Side-chain changes in a minibinder against a bacterial cupin type-2 domain-containing protein

Target sequence: MTKNHFPAAEAETVDAGGGLTRKVGAYNDNLMCVEVSFETGTVAALHSHPHEQITYVVSGRFEFTVGEATYTVGPGDSLYKEPNIVHGATCLEAGVLIDMFTPHREDFL

Starting binder sequence: SPLRRRKVREAAEIIAEKYGVEPEDQELLFYVVDEDDGIIHIVVVLRFEDPEGEEKVVSVVLSEEGITVIEAVFY

Computed backbone of the complex, before any changes:
């Protein structure tokens, strides 16, 4: 039976440190949705991974680096990050992102 | 600008005291002035090598409400 409903109340909040928490939402082998909360000034370090990623800004304001470009983004904005592109973010105003990955981030489970 | 220069120096000196790294050995990665609900936050992000040889990226948030020092996280 395919699991289709992932209640927020059942999701584990993981404290990644430095003002960043994450909570895995719905996923299967190919797709994963993750809620990430940032406090003002939190920096997600530059890194890369083979997963494609979309980031959607629910609230707050962020300065993102994607490759060699930078973008200031706010609620309703989204970013596409191709496989293995170096990326990171600085939180300018505390807020929430939704990160979507393909394939899923097994390391978050 | 004179404000940027002063605030970056202030952040670098905070990091120097906390991590033992001279301001001249720190690299400015990011500087922004941001206003949230009438309160101005200045975010200064600096990169340096600590005395043990480990590379660090640290955010210093300066405001009239205080100073917050935050190490970058991997995610």
């Amino acid at each position: 039976m395919t699991k289709n409903h992932f209640p927020a109340a059942e999701a584990e909040t993981v404290d990644a440190g430095g003002g960043l928490t994450r909570k895995v939402g719905a996923y299967n082998d190919n797709l994963m949705c993750v809620e990430v909360s940032f406090e003002t000034g939190t920096v997600a370090a530059l890194h890369s991974h083979p997963h494609e990623q979309i980031t959607y800004v629910v609230s707050g304001r962020f300065e993102f680096t994607v490759g060699e470009a930078t973008y200031t983004v706010g609620p309703g904005d989204s970013l596409y990050k191709e496989p293995n592109i170096v990326h990171g973010a600085t939180c300018l105003e505390a807020g929430v992102l939704i990160d979507m990955f393909t394939p899923h981030r097994e390391d978050f489970l | 600008s004179p404000l940027r220069r002063r605030k970056v120096r202030e952040a670098a000196e905070i990091i120097a005291e906390k991590y033992g790294v001279e301001p001249e050995d720190q690299e400015l990665l990011f500087y922004v002035v941001d206003e949230d609900d009438g309160i101005i936050h200045i975010v200064v992000v600096l990169r340096f090598e600590d005395p043990e040889g480990e590379e660090k990226v640290v955010s210093v948030v300066l405001s009239e409400e205080g100073i917050t020092v935050i190490e970058a996280v991997f995610y």

The site on the cupin consisted mainly of β-strands and adjoining loops. In the starting 75-residue binder, Val73 formed backbone-to-backbone hydrogen bonds with target Val43 and Ala45. The binder's terminal Tyr75 lay against target Leu20, Val36 and Ala44 and hydrogen-bonded to His47 and Asp99. The binder's strands covered target Gly18, Gly41 to Val43, and a patch where Leu92 sat among the charged Arg61, Glu63 and Glu93.

All structures and shifts in binding described here were computed rather than measured. Each trial was made on, and compared with, the best design up to that point, termed the template.

1. The predicted binding call for V45W was a loss. Val45, on the binder's second strand, had rested against target Val43. The variant could not be placed reliably on the target, so its contacts were unknown, but an indole ring may have been too large for the space that valine filled.

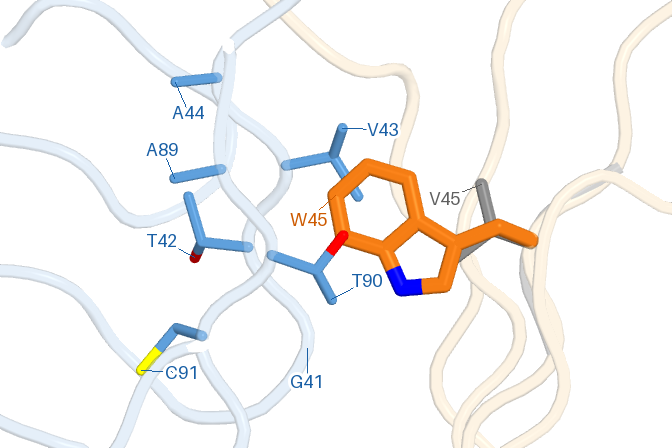
V45W laid onto the template's pose, with the old side chain in gray, the new one in orange and target residues, including Gly41, Val43 and Thr90, in blue. The close-ups each come from a single predicted structure, whose polar contacts are dashed; some don't hold up in repeat predictions, and the text doesn't count them.

2. Together, V32L, D34Q and A72F severely compromised predicted affinity. On the binder's first strand, Val32 and Asp34 had both touched target Leu92, and Asp34 had formed a salt bridge with Arg61. Binder Ala72, in the terminal loop, had met target Val43 and Ala45. No dependable pose emerged, leaving the removed charge and the added bulk as possible causes.

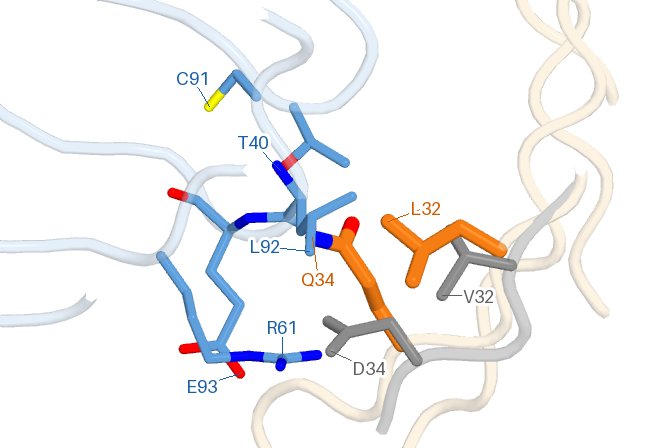
D34Q and V32L laid onto the template's pose, near target Arg61, Leu92 and Glu93.

3. When it came to D36Y, S59L and V73I, modelled binding became much worse. Binder Asp36 had lain near the like-charged target Glu93, Ser59 had hydrogen-bonded to the backbone of target Gly41, and Val73 had fitted against target Gly17 and Leu20. Leucine lacks serine's hydroxyl, and isoleucine might have crowded the backbone pairing, but the variant's placement was too uncertain to check either idea.

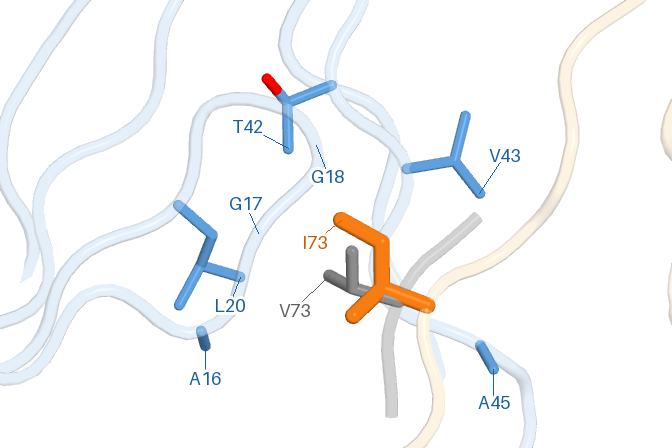
V73I beside target Gly17, Leu20, Val43 and Ala45.

4. In terms of predicted binding, F30P, V43P and I70Y made the binder inferior to the template. Binder Phe30 had covered target Glu63, Thr90 and Leu92, while binder Val43 and Ile70 had both touched target Gly41. No trustworthy complex was obtained. Proline lacks the amide hydrogen used in strand pairing, so the two prolines may have disturbed the binder's sheet, although the tyrosine could also have contributed.

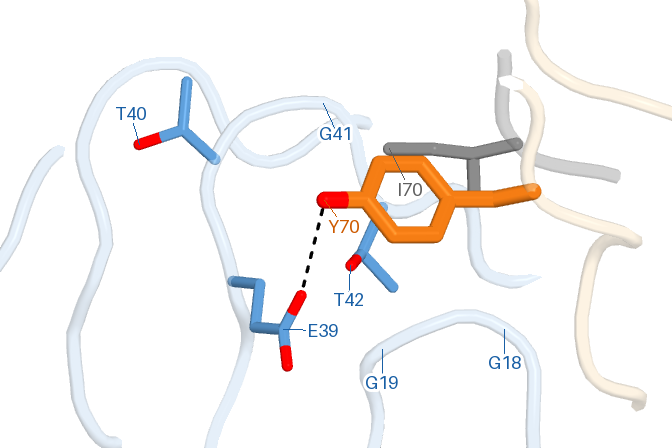
I70Y beside target Gly18, Gly41 and Thr42.

5. The combination of V43L, A72R and Y75A was computed to be highly unfavorable for binding. Binder Val43 and Ala72, which had met target Gly41 and Val43 respectively, both grew larger. Alanine at binder position 75 lacked the ring that had contacted target Leu20, Val36 and Ala44, as well as a hydroxyl to offer Asp99. The variant had no reliable pose, and these effects could not be separated.

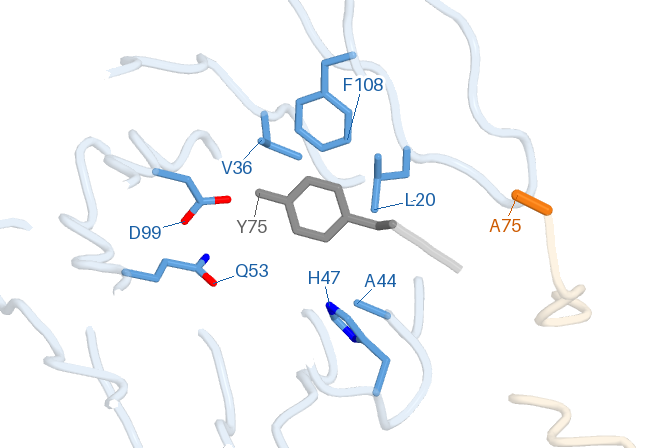
Y75A laid onto the template's pose, among target Leu20, Val36, Ala44, His47 and Asp99.

6. For the A72F variant, predicted binding deteriorated sharply. The methyl group of binder Ala72 had sat against target Val43 and Ala45, the same residues that paired with the backbone of binder Val73. Although no credible pose was found, a phenyl ring here plausibly held the two backbones apart. This change alone could have sufficed for the loss in trial 2.

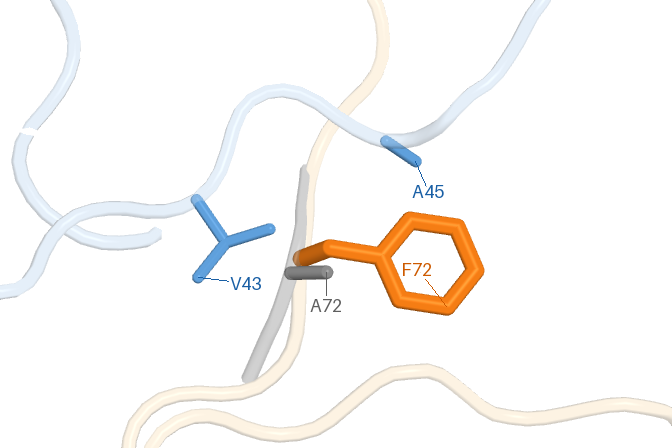
A72F beside target Val43 and Ala45.

7. The computed binding call for A72I was a large loss. Isoleucine replaced the alanine facing target Val43 and Ala45, and the binder again could not be positioned with confidence. That an aliphatic side chain fared as poorly as an aromatic one suggested a limit on size.

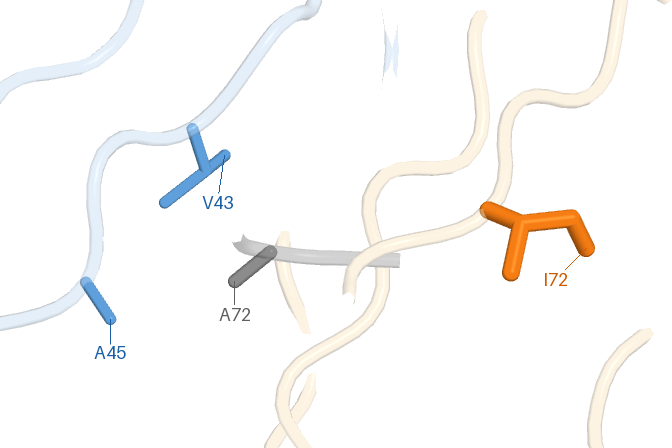
A72I laid onto the template's pose, next to target Val43 and Ala45.

8. The F30Q, S59T and Y75M changes compromised predicted affinity. They removed the binder's aromatic rings from target Leu92 and from the hydrophobic patch at Leu20 and Val36. Threonine kept a hydroxyl that might still have reached target Gly41, whereas methionine could not reproduce tyrosine's hydrogen bond to target Asp99. The new contacts remained undetermined, and no single change could be blamed.

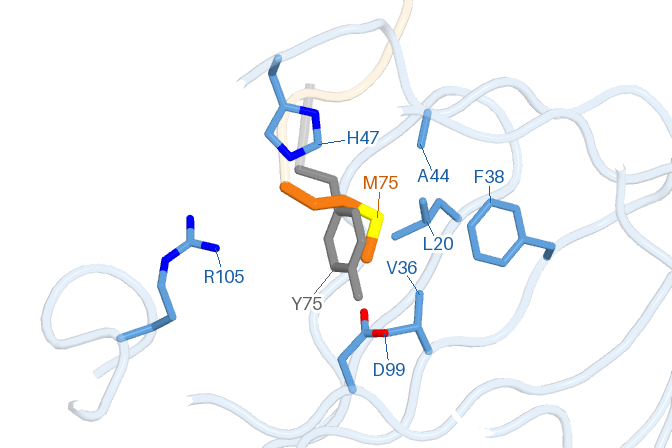
Y75M among target Leu20, Val36, Phe38, His47 and Asp99.

9. With V43I, A72R and Y75I, modelled binding got worse. The original residues had contacted target Gly41, Val43 and the patch around Leu20, respectively, and the variant gave no convincing pose. As in trial 5, a long side chain at binder position 72 coincided with removal of the tyrosine, and either might have been costly.

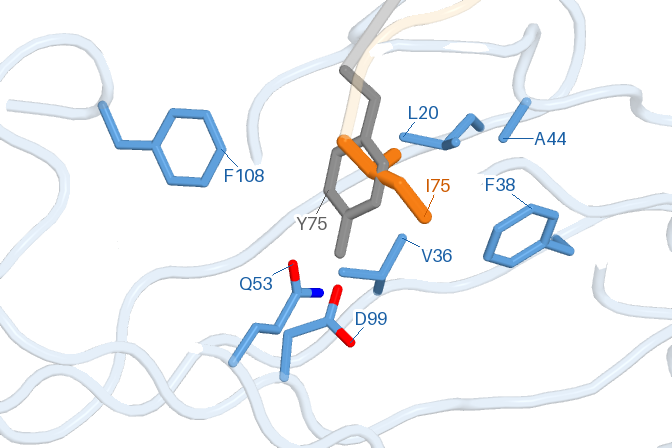
Y75I among target Leu20, Val36, Phe38, Ala44 and Asp99.

10. In terms of expected binding, I70L made the binder far superior to the template. On the binder's fourth strand, Ile70 had touched target Gly18, Gly41 and Thr42. Leu70 kept only the glycines, and binder Ala72 lost its contact with target Ala45, so the contacts alone did not explain the gain. Glycines leave the backbone exposed, and leucine, which branches farther from its own main chain, may have fitted that surface better. I70L was carried forward.

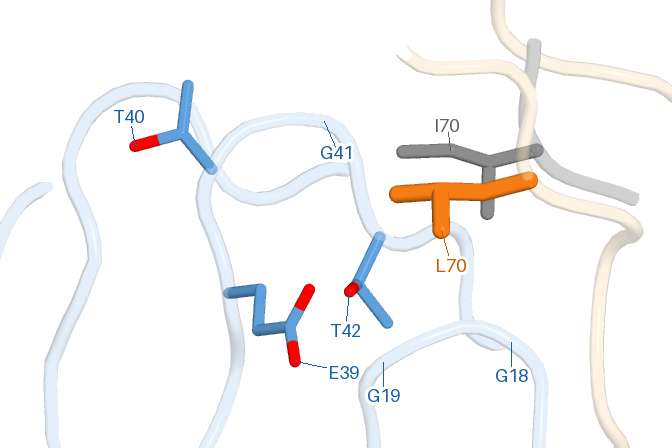
I70L beside target Gly18, Gly41 and Thr42.

11. The set E35K, L70H and Y75E was predicted to be unfavorable for binding. Binder position 35 only grazed target Glu93 before and after. His70 hydrogen-bonded to the backbone of target Thr40 and touched Gly41 and Thr42, but left Gly18. Glu75 reached target Ala16, formed a salt bridge with Arg22 and made a backbone hydrogen bond to Arg105, giving up tyrosine's contacts with Leu20, Val36, Phe38, Ala44, His47 and Asp99. The new polar interactions apparently did not make up for the lost packing.

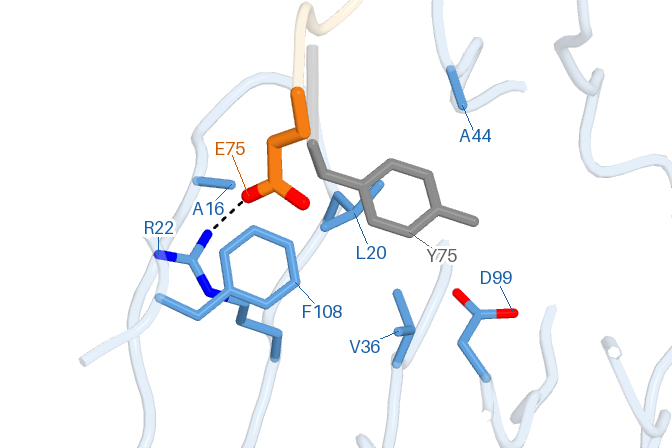
Y75E among target Ala16, Leu20, Arg22 and Asp99.

12. For the variant with F30A, E35D and V57R, computed binding deteriorated greatly. Binder Phe30 had lain across target Glu63, Thr90 and Leu92, whereas Glu35 and Val57 had only brushed target Glu93 and Val43, respectively. The bound arrangement was uncertain. Alanine may have left a gap, or arginine may have brought a bulky charge too near a nonpolar surface.

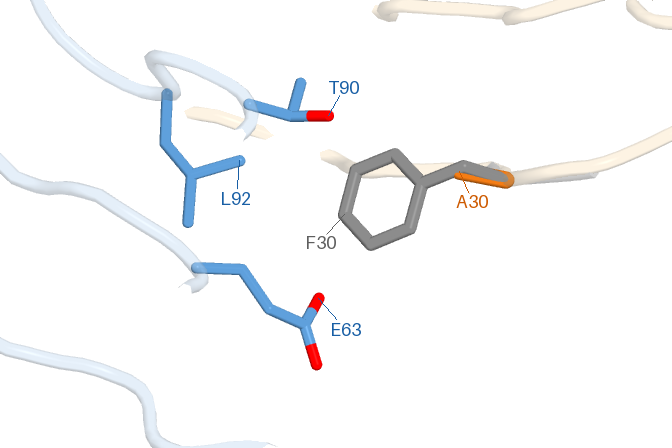
F30A laid onto the template's pose, facing target Glu63, Thr90 and Leu92.

13. When it came to L70Y, predicted binding became much worse. Tyr70 kept leucine's contacts with target Gly18 and Gly41 and added Gly19 and Thr42, while binder Asp34 no longer packed against target Glu93. Touching more of the target thus brought no benefit, which suggested that this glycine-rich surface was selective for shape.

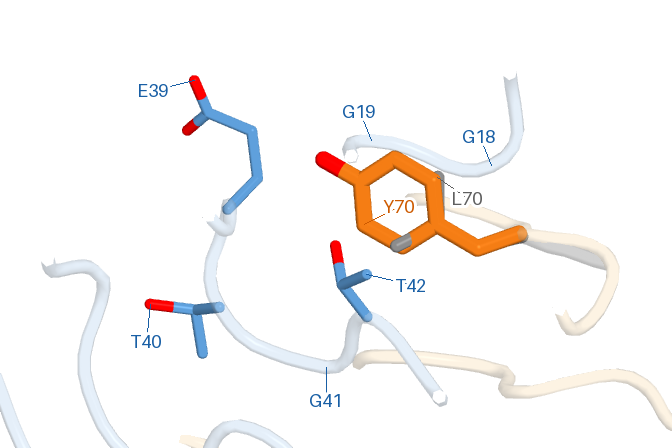
L70Y beside target Gly18, Gly19, Gly41 and Thr42.

14. In terms of modelled binding, F74S left the binder about on par with the template. Binder Phe74 had leaned on target Ala45, and Ser74 made no persistent contact. The ring therefore seemed to contribute little, despite lying between two closely engaged residues. The change was not kept.

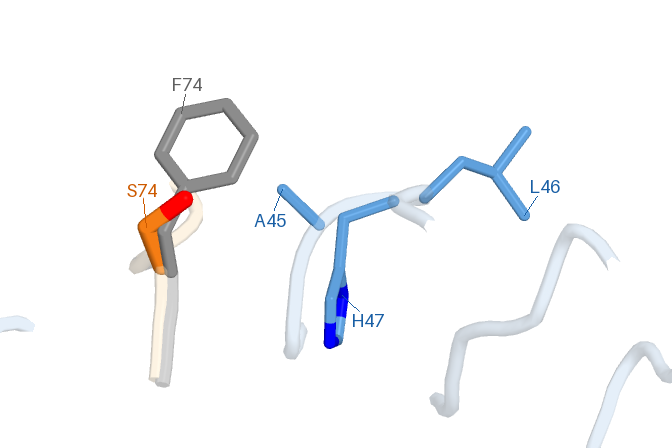
F74S near target Ala45, Leu46 and His47.

15. The combination of F30K, D34V and D36I was predicted to be favorable for binding. Binder Lys30 gave up phenylalanine's contact with target Leu92, but stayed against Thr90 and Glu63 and formed a salt bridge with the latter. Val34 lost the salt bridge to target Arg61 and settled against Leu92, and Ile36 touched target Thr40 and Glu93. Removing both aspartates probably relieved repulsion from Glu93, although no change was tested alone. All three were carried forward.

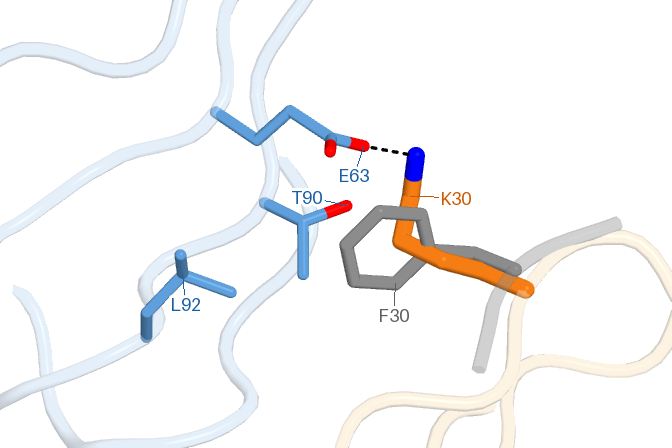
F30K facing target Glu63, Thr90 and Leu92.

16. For the V43I variant, predicted binding improved. Binder Ile43 retained valine's contact with target Gly41 and also reached Leu92, so its extra carbon plausibly filled a small hydrophobic gap. Binder Lys30 packed less closely against target Glu63 but kept the salt bridge. V43I joined the template, and its effect here suggested that the loss in trial 9 had come from the accompanying changes.

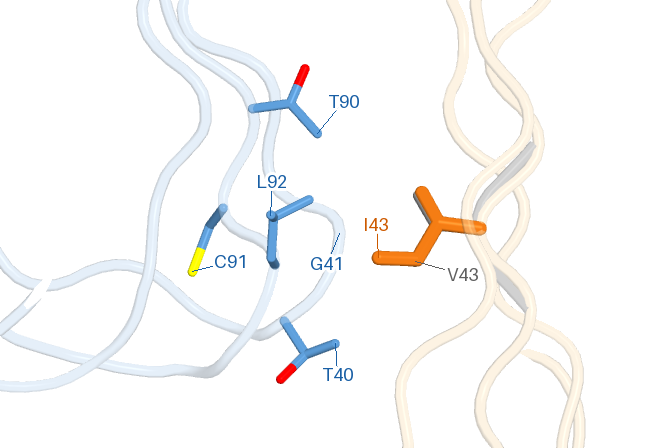
V43I near target Gly41, Thr90 and Leu92.

17. The predicted binding call for E71Y was a large loss. Both glutamate and tyrosine at this position on the binder's fourth strand made only glancing contact with target Gly18, so the interface contacts offered no explanation.

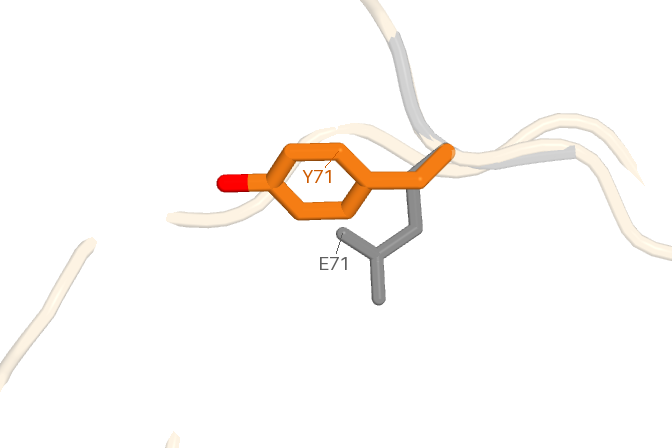
E71Y, with no target residue near enough to be drawn.

The best design was that of trial 16, which carried F30K, D34V, D36I, V43I and I70L. It was predicted to bind far better than the starting design, and its interface was modelled with confidence.

Final binder sequence: SPLRRRKVREAAEIIAEKYGVEPEDQELLKYVVVEIDGIIHIIVVLRFEDPEGEEKVVSVVLSEEGITVLEAVFY

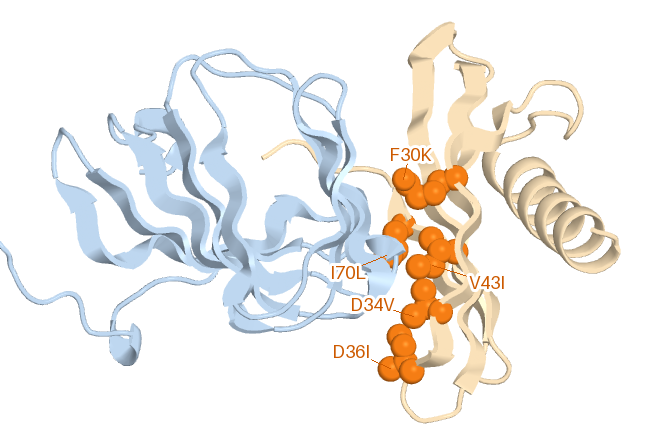
The final complex, with the target in pale blue, the binder in pale orange and the side chains that differ from the start as orange spheres.

Overall, the predictions favored a binder whose terminal loop paired through Val73 with the backbone of target Val43 and Ala45. Alanine was preferred at binder position 72, and Tyr75 supplied a ring for target Leu20, Val36, Phe38 and Ala44 and a hydrogen bond to Asp99. Every variant lacking that tyrosine or Ser59, the partner of target Gly41, fared worse, although each carried other changes. Position 74 tolerated serine.

On the binder's strands, the predictions favored medium-sized aliphatic side chains: Leu70 against target Gly18 and Gly41, Ile43 and Val32 against target Leu92, and Val45 against target Val43. Near target Glu63 and Glu93, they favored Lys30 together with nonpolar residues in place of the aspartates at binder positions 34 and 36. They argued against bulk at position 72, large aromatic rings at 45, 70 and 71 and, less directly, prolines within the strands.